A tryptophan sits partway along one helix of the target, a bacterial DNA starvation/stationary phase protection protein, beside a patch of nonpolar side chains bordered by charged ones. Facing it is a 64-residue minibinder with two helices.

Target sequence: MTPNIGLRDAERQGVIAILNTLLADEYLLYTKTRNYHWNVTGLQFNDLHKFFEAQYEALDDIVDEVAERVRALGGRAAGTLEEFRKSARLGEEPGVVPAAREMLAGLLADHEALARTLRADVDTVSDKLRDVGTADFLTGLLEQHEKSAWMLRAFLG

Starting binder: ESAEERTRRTNAADEAMMDALEGFLRREAGGKDEEAVSRRIAAFREFFRGRQEVRRERYEREEQ

Predicted starting complex, target first:
Amino acid sequence: MTPNIGLRDAERQGVIAILNTLLADEYLLYTKTRNYHWNVTGLQFNDLHKFFEAQYEALDDIVDEVAERVRALGGRAAGTLEEFRKSARLGEEPGVVPAAREMLAGLLADHEALARTLRADVDTVSDKLRDVGTADFLTGLLEQHEKSAWMLRAFLG
Amino acid sequence: ESAEERTRRTNAADEAMMDALEGFLRREAGGKDEEAVSRRIAAFREFFRGRQEVRRERYEREEQ
Repeated sequence: MTPNIGLRDAERQGVIAILNTLLADEYLLYTKTRNYHWNVTGLQFNDLHKFFEAQYEALDDIVDEVAERVRALGGRAAGTLEEFRKSARLGEEPGVVPAAREMLAGLLADHEALARTLRADVDTVSDKLRDVGTADFLTGLLEQHEKSAWMLRAFLG
Repeated sequence: ESAEERTRRTNAADEAMMDALEGFLRREAGGKDEEAVSRRIAAFREFFRGRQEVRRERYEREEQ
């Protein structure tokens, strides 16, 4: 059933496309963080193991919220690994287990990249696509990624 | 899931991250500069409390 919520079809579909691309990036980051949780080693193993677990649990919530928003707008949430890999803008390194500091630095870069993307998407969704509700939702995600980046910087000293 | 439940769950995740960060910073310091580490952690926790309140308000709006 197509939502009748005050957006033109083109506007609503534009928002859905932005959200599905974001979903792919969020899922890739979730997967990377979970990979690092499994594979981190070193003297600070216990702290980093717990931090990465809490971090990917927060990302799991974000993934679910983004997908649910796609559904609320009447879209199909992307839901396969092939779709995510093809659409994601973040990178990954199959078969590589970085040292702990490199894990932290890579995650920091990814959260910062998402923050930049989210900042731009807030403007597009609000100004061009007239979906202020989704813009508010994306602002919340932006703030969460800024928090994660701040904590990751703290780990890196 | 209610707005209250979402708030509790997401706040719990933040607290787990903060606890892990505190443990890391104290171990890295090796017992040195404990007062400075405590001030740094308190600043992080205070910042998160402000952000958590904004998020709670958003969840409540979305539930309506």

All the structures and binding effects here are computed rather than measured. Each round makes one mutation in the parent sequence, meaning the best binder so far.

## Round 1: Gly23

We begin with glycine 23 to glutamine, on the binder's first helix, where the glycine only grazes target Asp47. The prediction: no real change in binding. Glutamine merely brushes target Asp47 and Lys50, probably too lightly to matter, so glycine stays.

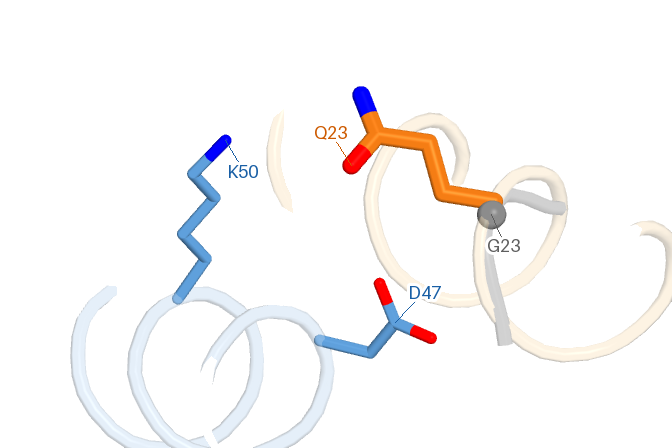
Glycine 23 to glutamine near target Asp47 and Lys50, with the old residue gray, the new one orange and the target's residues blue. Only one of the repeated predictions is pictured each time, with dashes for its possible hydrogen bonds; the text counts only contacts that most of the models share.

## Round 2: Met17

Methionine 17 to aspartate changes a first-helix residue nestled among target Phe51, Ala54, Gln55 and Met151. The variant is expected to be a worse binder and is dropped. Its placement on the target is uncertain, but burying a charge in this largely nonpolar pocket would plausibly be costly.

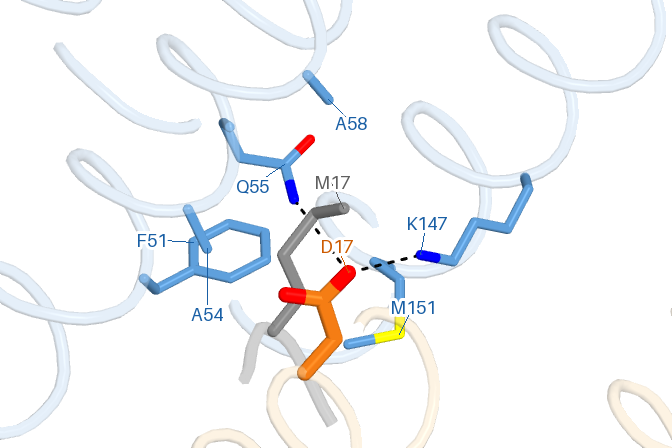
Methionine 17 to aspartate, with target Phe51, Ala54, Gln55 and Met151.

## Round 3: Met17

Methionine 17 to tryptophan offers the same pocket a large aromatic ring. When it enters the parent sequence, predicted binding declines. Again no reliable bound structure emerges. Taken together, the two variants suggest that the pocket needs something both nonpolar and slender, and methionine stays.

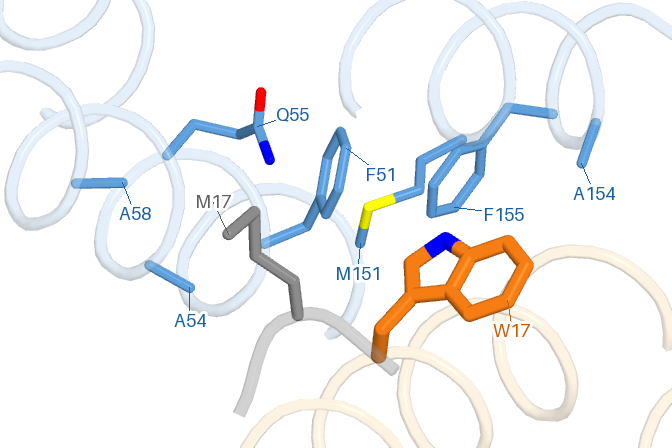
Methionine 17 to tryptophan, with target Phe51, Ala54, Gln55 and Met151.

## Round 4: Phe47

On the second helix, phenylalanine 47 to glutamate replaces a ring lying against target Lys147 and Trp150. The computed effect is favorable, and Glu47 joins the parent sequence. It still touches target Trp150, while binder Arg51 loses its salt bridge to target Glu143. These contacts don't explain the gain.

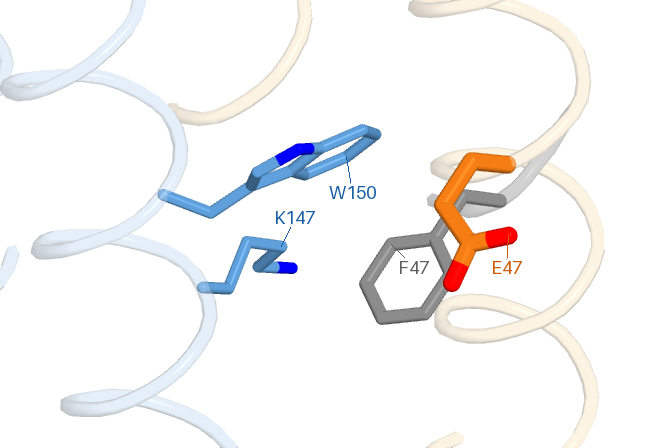
Phenylalanine 47 to glutamate, with target Lys147 and Trp150.

## Round 5: Glu28

Glutamate 28 to histidine alters a first-helix residue that hardly reaches target Gln44. This binder is predicted to underperform its parent and is set aside. Histidine settles against Gln44, but binder Phe44 loses contact with target Ala154, and binder Arg51 with target Lys147. Those losses may outweigh the local gain.

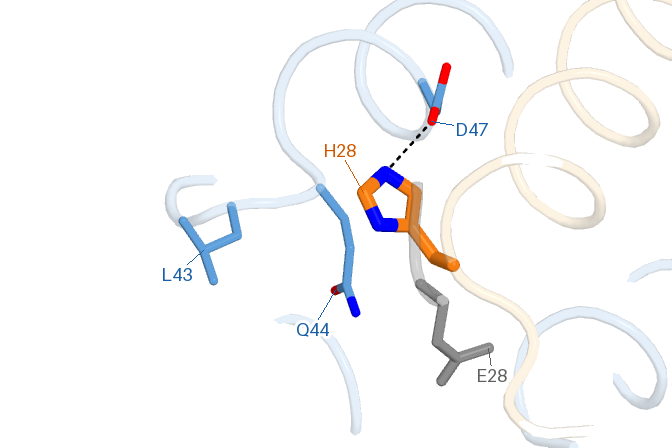
Glutamate 28 to histidine, with target Leu43, Gln44 and Asp47.

## Round 6: Leu21

Leucine 21 to alanine shortens a first-helix side chain resting on target Ala154 and Phe155. Set against the parent sequence, its modelled binding is far inferior. The variant cannot be placed with confidence, though alanine is likely too short to cover this nonpolar surface. Leucine stays.

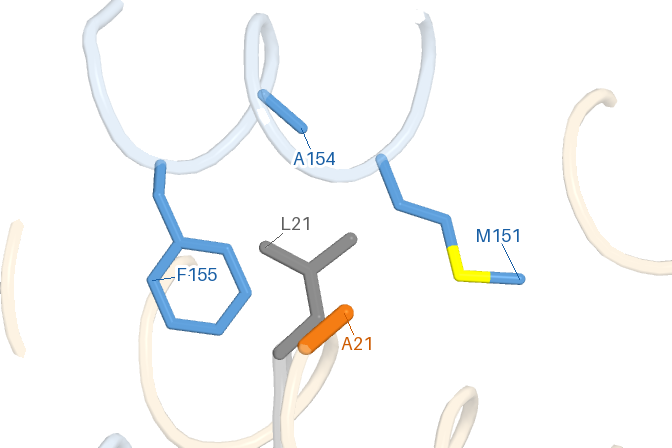
Leucine 21 to alanine, with target Met151, Ala154 and Phe155.

## Round 7: Ala16

Next is alanine 16 to arginine, where the first helix just skims target Ala54. The prediction: a better binder, so Arg16 is carried forward. It forms a salt bridge with target Glu57, and reaching that acidic side chain is the likely benefit.

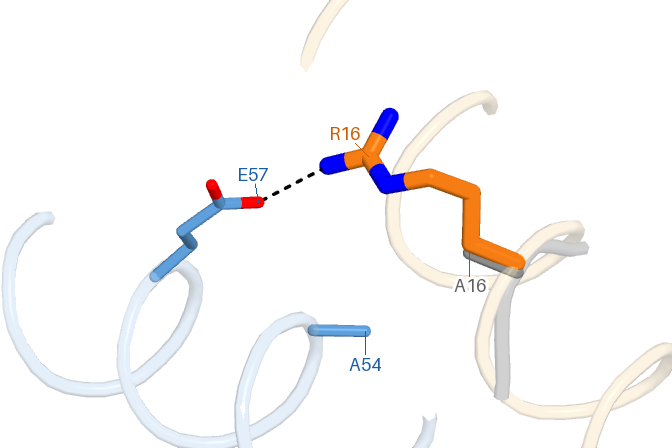
Alanine 16 to arginine, with target Ala54 and Glu57.

## Round 8: Phe24

Phenylalanine 24 to leucine changes a first-helix residue that contacts target Gln44, Asp47, Leu48 and Phe155, with a backbone hydrogen bond to Asp47. The result is expected to be a much worse binder and is not kept. There is no dependable structure to inspect, but leucine may fail to fill the ring's space.

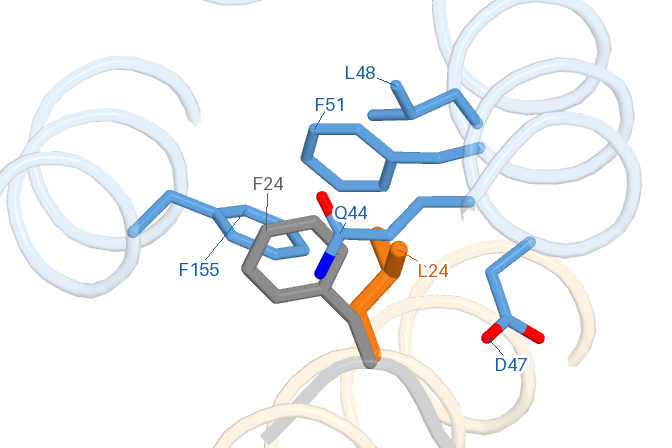
Phenylalanine 24 to leucine, with target Gln44, Asp47, Leu48, Phe51 and Phe155.

## Round 9: Gly23

Glycine 23 to phenylalanine returns to the position that grazes target Asp47. With the ring added, predicted binding declines, so glycine remains. Phenylalanine also scarcely meets Asp47, leaving the drop unexplained by contacts. Perhaps an exposed greasy ring carries a cost that polar glutamine avoids.

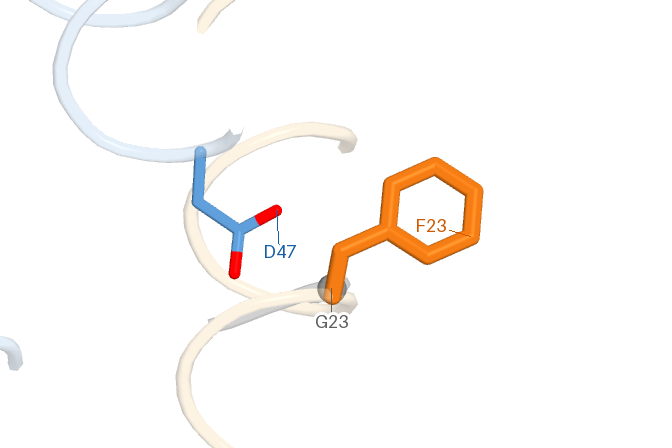
Glycine 23 to phenylalanine, with target Asp47.

## Round 10: Phe24

Phenylalanine 24 to asparagine puts a small amide where the ring meets target Gln44, Asp47, Leu48 and Phe155. The computed effect is strongly unfavorable, and the parent sequence stands. Asparagine hydrogen bonds to Gln44, and binder Leu21 picks up target Met151, but contact with target Leu48 disappears. The additions apparently cannot replace the ring's packing.

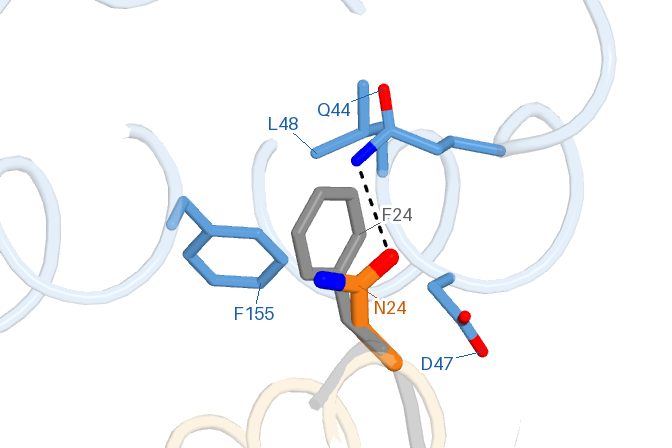
Phenylalanine 24 to asparagine, with target Gln44, Asp47, Leu48 and Phe155.

## Round 11: Ala13

Alanine 13 to leucine enlarges a first-helix residue in faint contact with target Ala54. This binder is predicted to outperform its parent and takes its place. Leucine lies against target Glu57 and Ala58, probably filling unused space. Binder Arg16 also gains a salt bridge to target Glu53 and contact with Ala54, while binder Phe24 adds a backbone hydrogen bond to target Gln44.

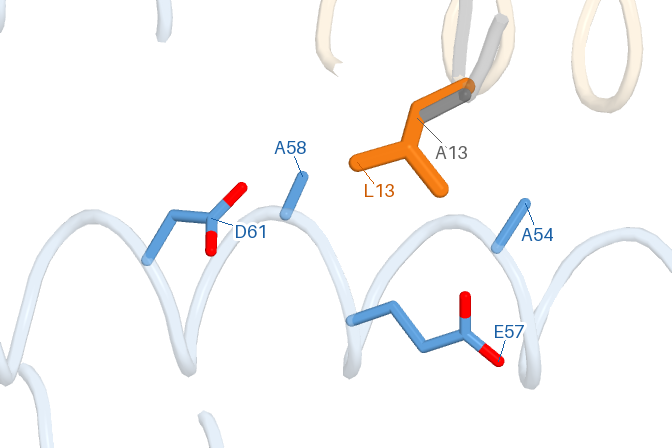
Alanine 13 to leucine, with target Ala54, Glu57, Ala58 and Asp61.

## Round 12: Phe24

Phenylalanine 24 to leucine comes up again in the updated parent sequence, where the ring still meets target Gln44, Asp47, Leu48 and Phe155. Compared with that parent, modelled binding is far weaker, so phenylalanine stays. Leucine loses the hydrogen bond to Gln44 and, like asparagine, misses Leu48, suggesting that the ring's reach matters.

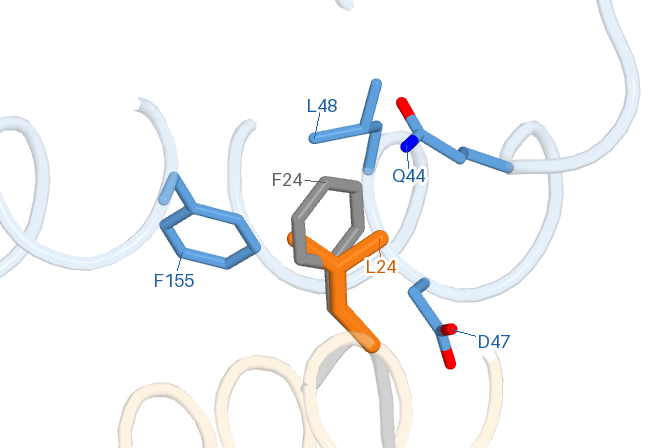
Phenylalanine 24 to leucine, with target Gln44, Asp47, Leu48 and Phe155.

## Round 13: Arg27

Arginine 27 to tyrosine swaps out the first helix's salt bridge partner for target Asp47. The prediction: about the same binding, and arginine is retained. Tyrosine leans on target Leu43 and Gln44, while binder Ala20 loses target Lys50. The new packing may roughly offset the losses.

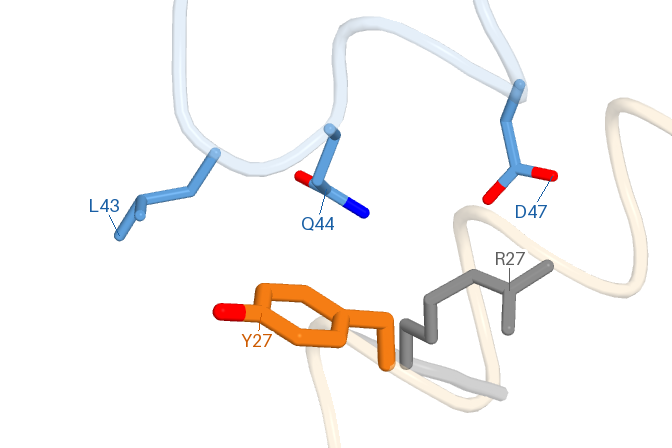
Arginine 27 to tyrosine, with target Leu43, Gln44 and Asp47.

## Round 14: Phe48

Phenylalanine 48 to leucine changes a second-helix residue touching target Lys147, Trp150 and Met151. The variant is expected to be a much better binder and becomes the parent sequence.

Leucine keeps the Trp150 and Met151 contacts. Binder Met18 and Arg51 now also reach target Trp150, and binder Asp14 presses against target Lys147, although binder Ala20 loses target Lys50. The smaller side chain seems to let its neighbors close around the tryptophan.

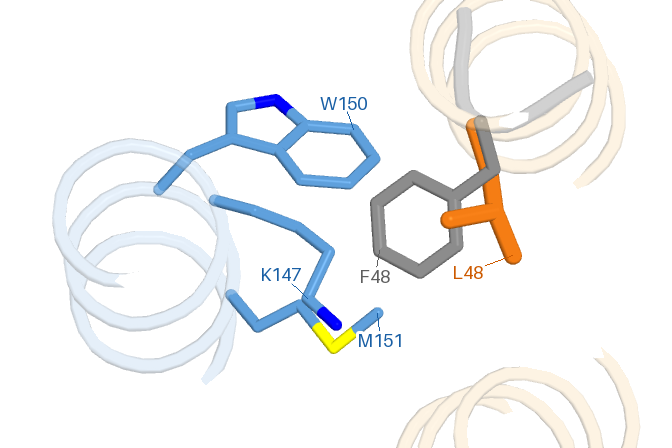
Phenylalanine 48 to leucine, with target Lys147, Trp150 and Met151.

## Round 15: Phe24

Phenylalanine 24 to tyrosine adds a hydroxyl to the ring lying among target Gln44, Asp47, Leu48 and Phe155. When it is introduced, predicted binding holds steady, and the parent sequence is unchanged. Tyrosine preserves all these contacts and both backbone hydrogen bonds, consistent with the aromatic ring being what counts.

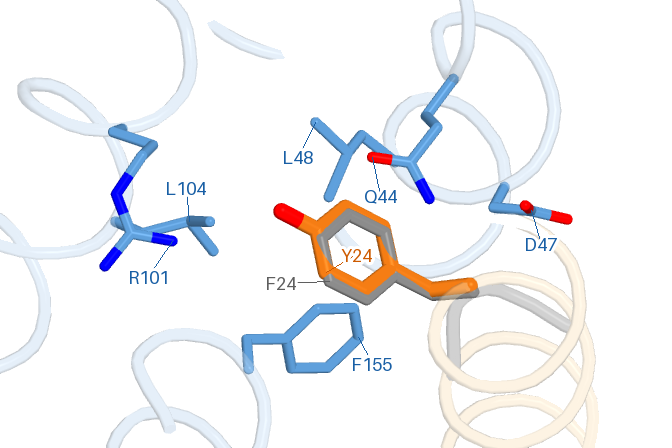
Phenylalanine 24 to tyrosine, with target Gln44, Asp47, Leu48 and Phe155.

## Round 16: Arg27

Arginine 27 to asparagine puts a short, uncharged residue in place of the one paired with target Asp47. The computed effect is neutral, and arginine stays. Asparagine only brushes target Gln44, and binder Phe24 stops packing against target Asp47. With two replacements tolerated, this salt bridge probably contributes little.

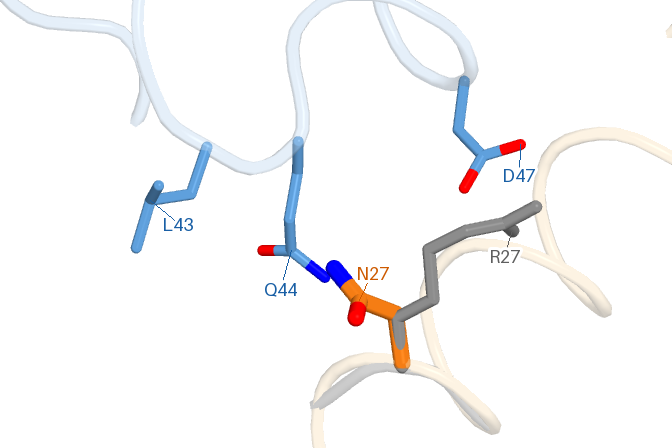
Arginine 27 to asparagine, with target Leu43, Gln44 and Asp47.

## Round 17: Arg55

Arginine 55 to tyrosine changes a second-helix residue that hydrogen bonds to target Gln144 and sits near the like charge of target Lys147. This binder is predicted to fall short of its parent and is dropped. Tyrosine contacts target Glu143 and Gln144, bonding to the latter's backbone, and binder Arg9, Leu13 and Ala20 gain packing. However, binder Arg6 loses its salt bridge to target Glu65, which may tip the balance.

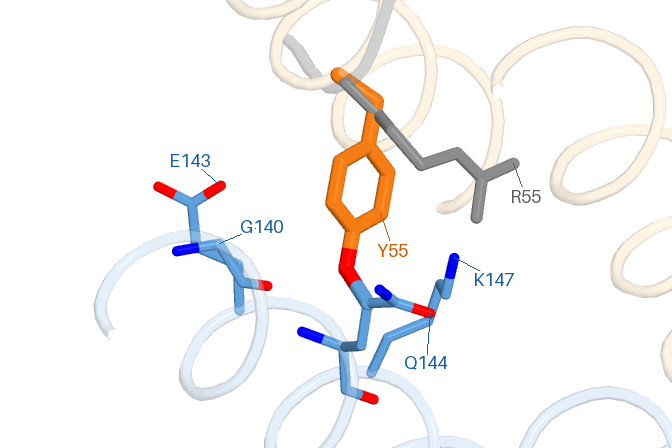
Arginine 55 to tyrosine, with target Gly140, Glu143, Gln144 and Lys147.

## What the predictions favor

The best design combines alanine 13 to leucine, alanine 16 to arginine, phenylalanine 47 to glutamate and phenylalanine 48 to leucine. Its predicted binding is far better than the starting binder's, and its interface is modelled with confidence.

Final binder: ESAEERTRRTNALDERMMDALEGFLRREAGGKDEEAVSRRIAAFREELRGRQEVRRERYEREEQ

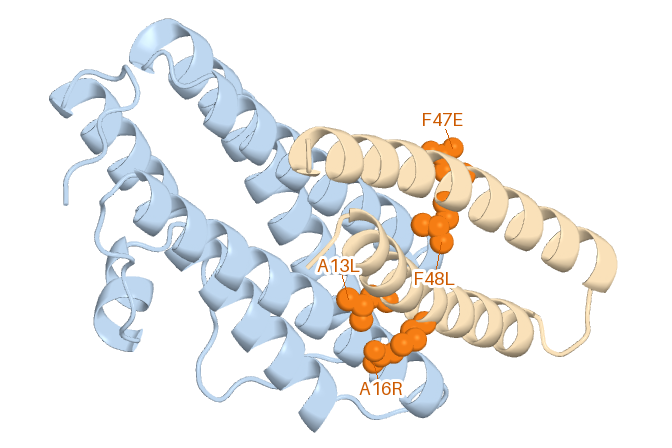
The final complex, with the target pale blue, the binder pale orange and side chains that differ from the start as orange spheres.

The predictions favor a closely fitted nonpolar core on the binder's first helix: flexible methionine at 17, leucine at 21, and phenylalanine or tyrosine at 24, reaching target Leu48. Beside target Trp150, they prefer leucine at binder position 48 and glutamate at 47 to a pair of phenylalanines.

Around that core, they favor leucine at binder position 13 and arginine at 16, the latter pairing with target Glu53 and Glu57. Binder Arg6, Arg9, Arg58 and Arg61 also meet acidic target residues, though none is tested directly. Position 27 is forgiving.

The binder changes to avoid, by these predictions, are aspartate or a bulky ring at 17, smaller side chains at 21 or 24, phenylalanine at 23, histidine at 28 and tyrosine at 55.